# A helical minibinder against an ABM domain

A binder that covers a mixed protein surface gains by hiding greasy side chains from water, but must compensate the polar groups it buries with them. The site on this ABM domain-containing protein from a Desulfobacteraceae bacterium posed that problem, with charged and nonpolar residues along a helix and backbone groups on a neighbouring strand. All structures and binding effects described here were inferred by computation, not observed.

Target sequence: MTVKILIKRQFKDGALKDAHEMLTQARINAMGFKGYISSETLSGCDNPNKVNVLSLWQNKEAWDLYAKSDVRKENENKYANVLENPTEYETFILGMQM

Starting binder, 66 residues: QDELEEIFDRFAREMRNTIDEFDNFAESVDDEDDEEEIEYAEENLGKQFAAFGKNLFKLIREELEQ

The predicted pose of the binder on its target:
């Protein structure tokens, strides 16, 4: 069952160039993992430093393997100092559940 | 054949998303003196396209071989 992962980030003021680098590298890294489908980058309408990524994966297990990978952890660590707080995640499926 | 279509569909979705994101960014800086910001976004777009191409080639090759 496909899943959507909402990856929530709040960047510090003046860090949007680094944010571009971080998010570009994250997308490139994710493409190397089985089950990755696509991503969309979303900016807060009232706060450009609020940047979420909606990432689409074939299943939760595929996302979990990428999320635990060294390559993802290394990118998060490299850019940790330009975030106001650690990256947050919410996992969804398409449609309502019973 | 259906597998090749899925591969191209994923590639097209990723390209459309990244192009739309770039277009929105470029529109947001129209009134600012930020040529460096646009050039930087173009560089990041180029890196993403290079990665898309490498991934697409790898997936097509793997499908055609088995």
């Amino acid at each position: 069952m496909t899943v959507k992962i909402l990856i929530k980030r709040q960047f510090k003021d003046g860090a949007l160039k680094d944010a571009h680098e971080m998010l570009t590298q994250a997308r490139i890294n994710a493409m190397g993992f089985k089950g990755y489908i696509s991503s969309e980058t979303l900016s807060g309408c009232d706060n450009p430093n609020k940047v979420n990524v909606l990432s689409l994966w074939q299943n939760k297990e595929a996302w979990d393997l990428y999320a635990k990978s060294d390559v993802r952890k290394e990118n998060e660590n490299k850019y940790a100092n330009v975030l106001e707080n650690p990256t947050e995640y919410e996992t969804f499926i398409l449609g309502m559940q019973m | 054949q259906d597998e090749l279509e899925e591969i191209f569909d994923r590639f097209a979705r990723e390209m459309r998303n990244t192009i739309d994101e770039f277009d929105n960014f470029a529109e947001s800086v129209d009134d600012e003196d930020d040529e460096e910001e646009i050039e930087y976004a173009e560089e990041n777009l180029g890196k993403q396209f290079a990665a898309f191409g490498k991934n697409l080639f790898k997936l097509i090759r793997e499908e055609l071989e088995q």

The binder's first helix faced the target's Arg27 and the strand around Ser39, while its second followed the target's helix from Lys17 to Met31. Each trial made swaps in the current lead, initially the starting binder, and was compared with it.

## The first helix opposite the target's Arg27

Trial 1, with lysine in place of Arg10, phenylalanine in place of Thr18 and glutamine in place of Glu21, was flagged for a large predicted affinity loss. In the lead, Arg10 grazed the target's Ile37 region and Thr18 rested against its Arg27. The binder's Glu21 formed a salt bridge with that arginine and a hydrogen bond to the target's Thr41 backbone. The variant could not be placed reliably, so lost charge and added bulk both remained possible causes.

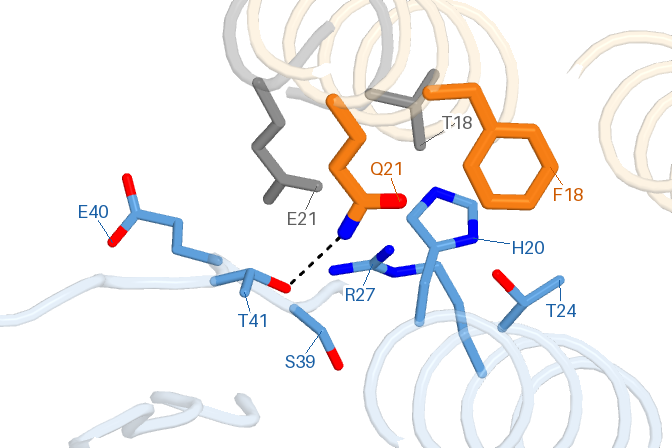
Glutamine in place of Glu21 and phenylalanine in place of Thr18 near the target's Arg27 and Thr41, with old side chains gray, new ones orange and target residues blue. These views use one predicted model apiece and draw its polar contacts as dashes; the text follows the consensus of the predictions, so the two can differ.

Tryptophan in place of Glu21 and leucine in place of Phe25, applied in trial 2, yielded a much looser predicted binder. Tryptophan could not supply the salt bridge, and leucine removed the ring that had met the target's His20. No dependable pose emerged to show which mattered.

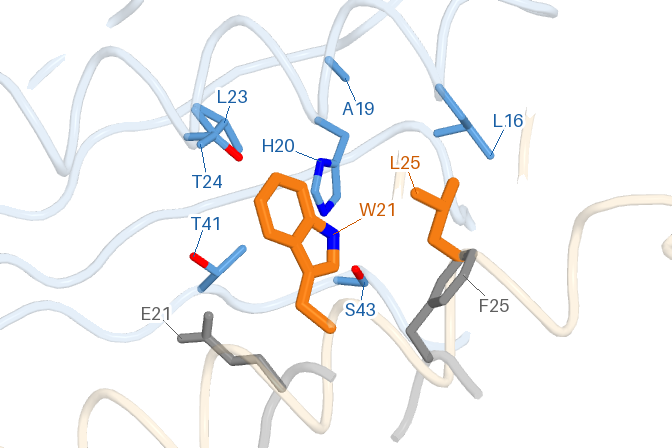
Tryptophan in place of Glu21 and leucine in place of Phe25 near the target's His20, Thr24 and Thr41.

## The second helix and the target's helical face

In trial 3, tyrosine in place of Phe25, histidine in place of Tyr40 and methionine in place of Ala51 seemed to hurt predicted binding. Tyr40 had lain across the target's Lys17, His20 and Glu21, hydrogen bonding to the last, and Ala51 had touched its Ile28. A shorter ring or a crowded methionine might have fitted poorly, but the variant's placement was uncertain.

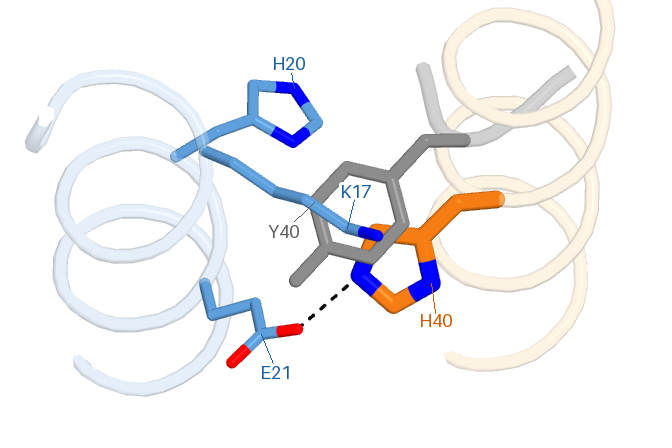
Histidine in place of Tyr40 beside the target's Lys17, His20 and Glu21.

Compared with the current lead, the trial 4 binder, carrying leucine in place of Arg10, phenylalanine in place of Tyr40 and aspartate in place of Asn44, showed a predicted loss of affinity. Phenylalanine lacked tyrosine's hydroxyl, and aspartate put a charge where Asn44 had met the target's Thr24. Without a trustworthy pose, the causes could not be separated.

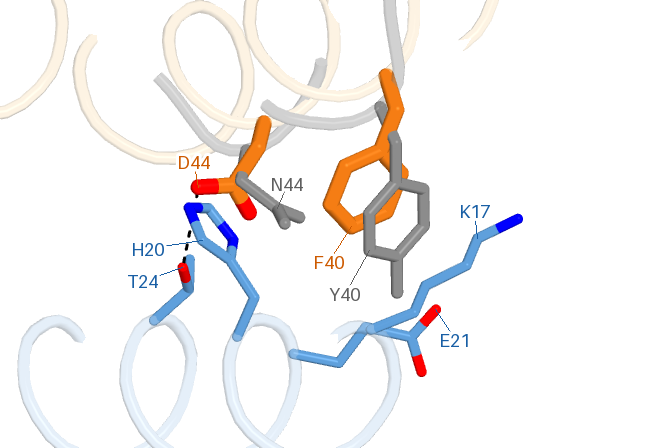
Phenylalanine in place of Tyr40 and aspartate in place of Asn44 near the target's Glu21 and Thr24.

With leucine in place of Asn44 in trial 5, the binder was expected to bind more tightly. Leucine kept the contact with the target's Thr24 and also reached its His20. A nonpolar side chain probably covered the threonine methyl and histidine ring at less cost than an amide, which must shed water. This variant became the current lead.

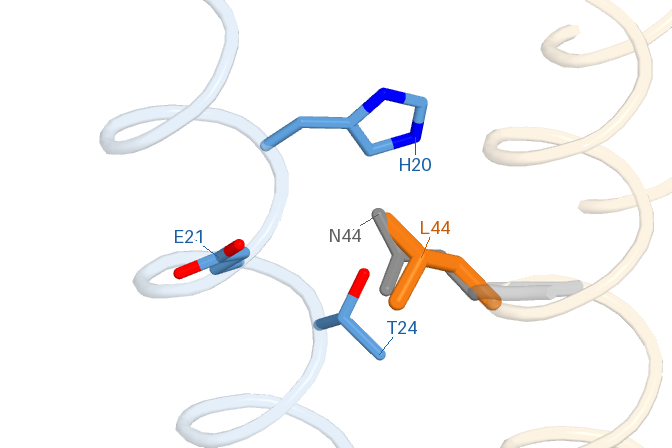
Leucine in place of Asn44 beside the target's His20, Glu21 and Thr24.

## The strand edge and its surroundings

After trial 6 put leucine in place of Glu14, leucine in place of Lys47 and lysine in place of Asn55, the binder was predicted to hold the target more tightly than the current lead. Leu14, on the first helix, kept contact with the target's Ser38 but gave up a salt bridge to Arg27 and a hydrogen bond to Tyr36. On the second helix, Leu47 lost a hydrogen bond to the target's Gln25 and only brushed Ile28, while Lys55 bonded to the target's backbone at Phe33 as well as Met31. All three swaps were carried forward, with the credit unassigned.

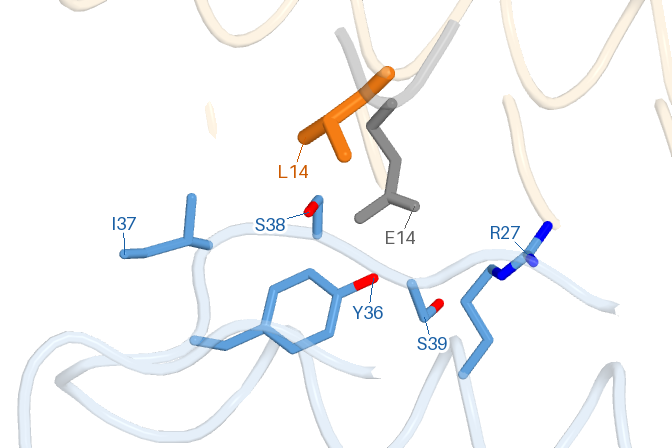
Leucine in place of Glu14 near the target's Arg27, Tyr36 and Ser38.

Trial 7, with glutamine in place of Glu21, drew a flag for a large predicted affinity loss. No reliable pose remained. Glutamine has nearly the same shape as glutamate and can still hydrogen bond, so this lone swap pointed to the negative charge opposite the target's Arg27 as the missing feature.

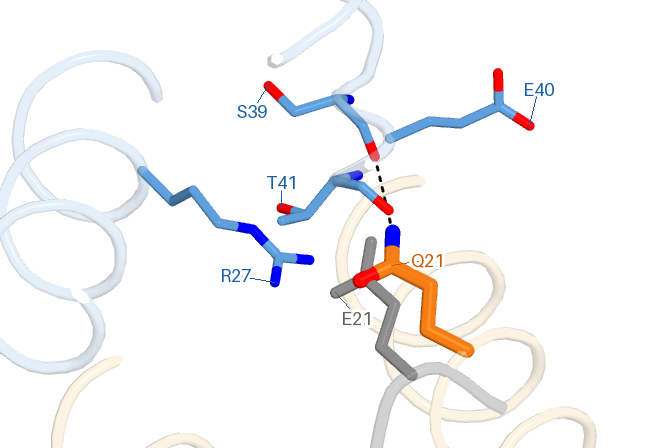
Glutamine in place of Glu21 beside the target's Arg27 and Thr41.

Valine in place of Thr18, arginine in place of Asp20 and arginine in place of Gly46 yielded a far looser predicted binder in trial 8, with no credible placement. Thr18 had only skimmed the target's Arg27, and the other positions had made no lasting contact. The old contacts did not explain the result, although added positive charge might have been unwelcome near that arginine.

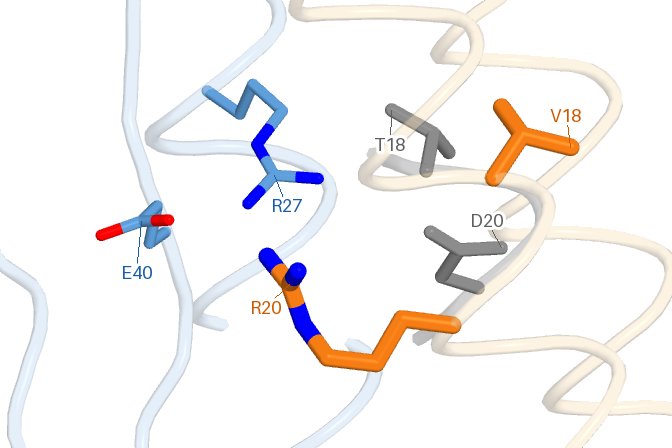
Arginine in place of Asp20 and valine in place of Thr18, laid onto the earlier design's pose near the target's Arg27 and Glu40.

In trial 9, glutamate in place of Leu14 appeared to hurt predicted binding. This reversal restored the salt bridge to the target's Arg27, hydrogen bonds to its Tyr36 and Ser39 backbone, and neighbouring packing, though the binder's Gln48 lost its hydrogen bond to Arg27. Leucine was thus favored despite its sparser contacts, perhaps because burying another carboxylate here cost more than its bonds repaid.

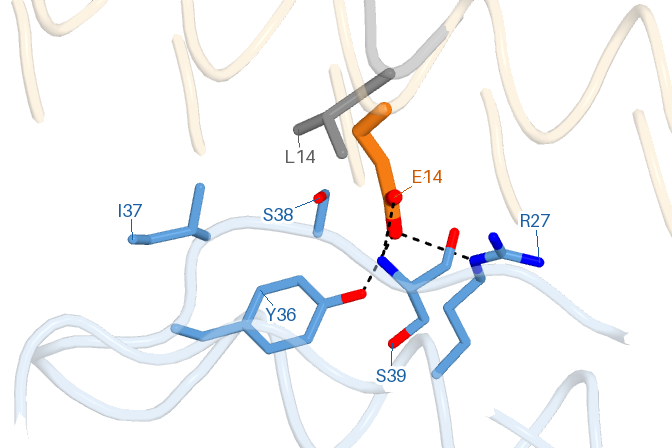
Glutamate in place of Leu14 near the target's Arg27, Tyr36 and Ser39.

Relative to the current lead, the trial 10 binder, with aspartate in place of Glu21 and leucine in place of Tyr40, showed a large drop in predicted affinity. Asp21 retained the salt bridge to the target's Arg27, but the pose shifted. Leu40 made no sustained contact, and the binder's Leu14 and Leu44 left the target's Ser38 and Thr24, respectively. The shorter acid may have pulled the binder out of register.

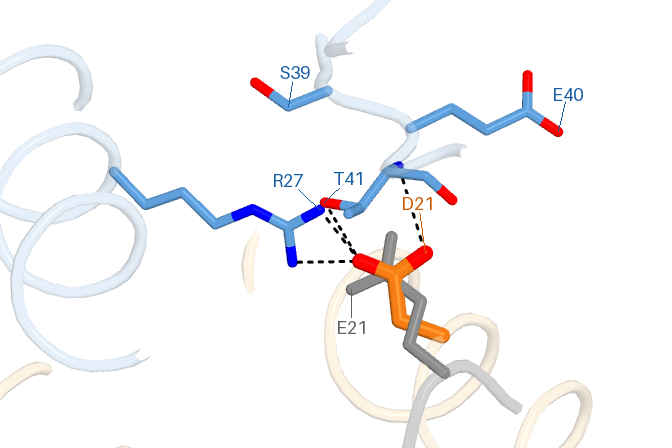
Aspartate in place of Glu21 beside the target's Arg27 and Thr41.

## Along the second helix

With leucine in place of Tyr40, lysine in place of Glu43 and valine in place of Phe52, the trial 11 binder was expected to bind less tightly. Leu40 touched the target's Lys17 but lost the hydrogen bond to its Glu21. Position 43 stayed clear of the target, and Val52 still met its Met31. The missing bond, reversed charge or smaller side chain at 52 could each have contributed.

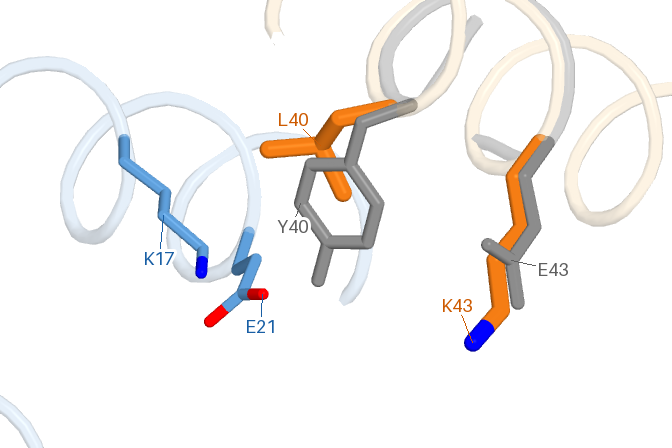
Leucine in place of Tyr40 and lysine in place of Glu43 near the target's Lys17 and Glu21.

After trial 12 introduced tryptophan in place of Glu21, lysine in place of Leu44 and methionine in place of Lys55, the predicted hold was far looser than the current lead's. The swaps removed the acid facing the target's Arg27, put a charge by its His20 and Thr24, and withdrew the donor to its Met31 and Phe33 backbone. The pose was unresolved, and given trial 7, losing the acid might have sufficed.

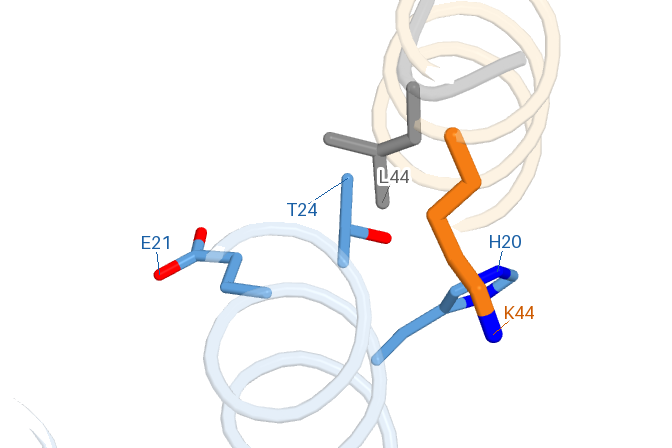
Lysine in place of Leu44, laid onto the earlier design's pose beside the target's His20 and Thr24.

Trial 13, with valine in place of Thr18, isoleucine in place of Phe52 and asparagine in place of Lys55, was flagged for a predicted affinity gain. Val18 sat more fully against the target's Arg27 and Ile52 kept contact with its Met31, while Asn55 gave up lysine's backbone bonds. The binder's Leu14 also reached the target's Tyr36, and its Glu21 settled against Thr41. Closer nonpolar packing plausibly outweighed the lost bonds, and the three swaps entered the lead together.

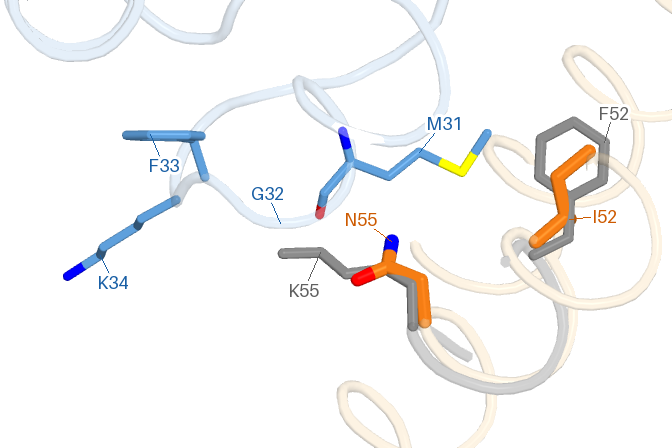
Asparagine in place of Lys55 and isoleucine in place of Phe52 near the target's Met31 and Phe33.

Asparagine in place of Tyr40, asparagine in place of Gln48 and methionine in place of Asn55 produced a much looser predicted binder in trial 14. Gln48 had rested on the target's Thr24 and hydrogen bonded to its Arg27. A shorter amide might have fallen short, while position 40 also lost its ring, but no secure pose was available to check.

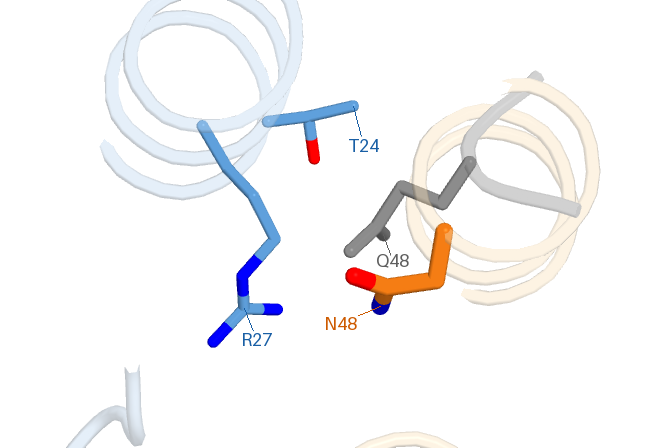
Asparagine in place of Gln48, laid onto the earlier design's pose beside the target's Thr24 and Arg27.

In trial 15, leucine in place of Tyr40 and threonine in place of Asn55 seemed not to matter for predicted binding. Leu40 kept the target's Lys17 but released its Glu21, which the binder's Leu44 then touched. Thr55, like asparagine, only grazed the target's Met31. The tyrosine hydrogen bond therefore looked dispensable, suggesting that the accompanying swaps had weighed on trials 10 and 11. The lead stayed unchanged.

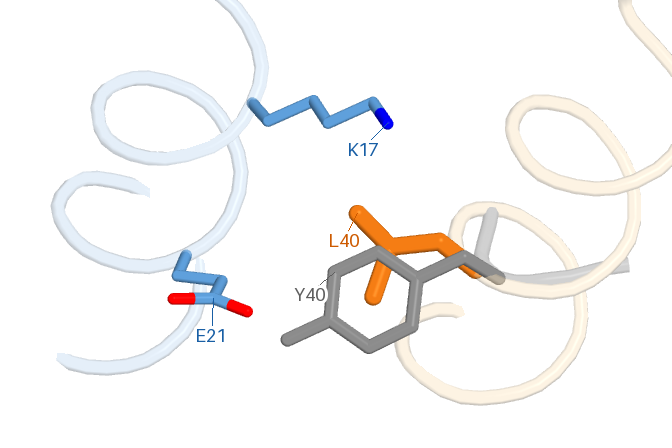
Leucine in place of Tyr40 beside the target's Lys17 and Glu21.

## The rim and the target's strand

Against the current lead, the trial 16 binder, carrying histidine in place of Arg10 and arginine in place of Lys58, showed a predicted gain in affinity. His10 preserved the first helix's contact with the target's Ile37, and Arg58, on the second helix, newly brushed its Met31. The binder's Arg13 and Asn17 gained contact with the target's Ser38 and Glu40, respectively, suggesting closer seating along the strand. Both swaps were kept, though neither was tested alone.

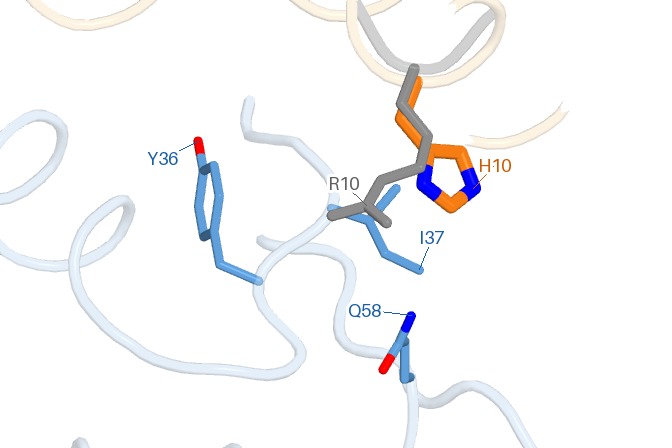
Histidine in place of Arg10 near the target's Tyr36, Ile37 and Gln58.

With arginine in place of Asp20, aspartate in place of Glu21 and lysine in place of Asp30, the trial 17 binder was expected to bind less tightly. Neither position 20 nor loop position 30 engaged the target steadily. Asp21 again kept the salt bridge, and again the pose moved, bringing the binder's Phe25 onto the target's helix and drawing Leu14 away from the target's Met31 and Tyr36. Side-chain length at 21 probably mattered, although the charge reversals could also have contributed.

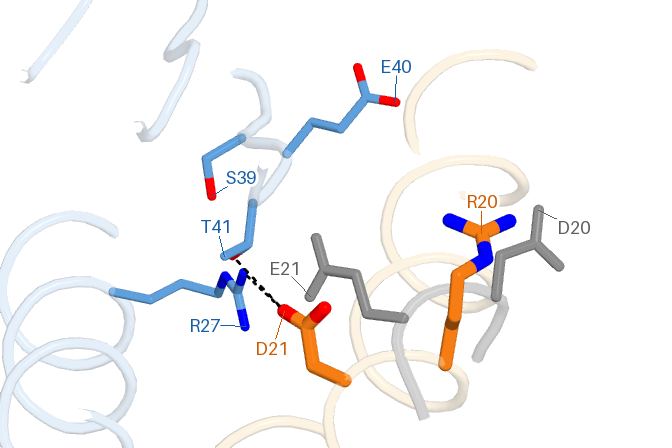
Aspartate in place of Glu21 and arginine in place of Asp20 near the target's Arg27, Glu40 and Thr41.

## What the site asks of a binder

The best design was that of trial 16, with a confidently modelled interface and much stronger predicted binding than the start. It differed by His10, Leu14, Val18, Leu44, Leu47, Ile52 and Arg58.

Final binder: QDELEEIFDHFARLMRNVIDEFDNFAESVDDEDDEEEIEYAEELLGLQFAAIGKNLFRLIREELEQ

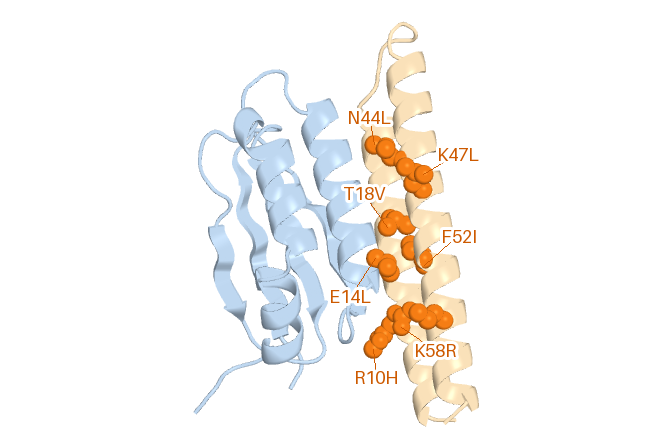
The final complex, with the target pale blue, the binder pale orange and side chains that differ from the start as orange spheres.

The predictions favored a glutamate at binder position 21, bridging the target's Arg27 and Thr41 backbone. They also favored leucine at 14, against the target's Met31, Tyr36 and Ser38, and at 44, over its His20 and Thr24. Single swaps supported each of these choices.

Other preferences were less certain. Branched nonpolar residues at 18 and 52 suited the target's Arg27 and Met31, and His10 with Arg58 suited the rim, but only as parts of combined swaps. The binder's Asn17 and Gln48 supplied hydrogen bonds to the target's Ser39 backbone and Arg27, respectively, while position 40 appeared to tolerate tyrosine or leucine.

The predictions argued against neutralizing position 21, returning an acid to 14 or returning asparagine to 44. More tentatively, they disfavored a shorter acid at 21 and extra positive charge at noncontact positions. Overall they favored one well-placed salt bridge with nonpolar packing around it over a larger set of polar bonds.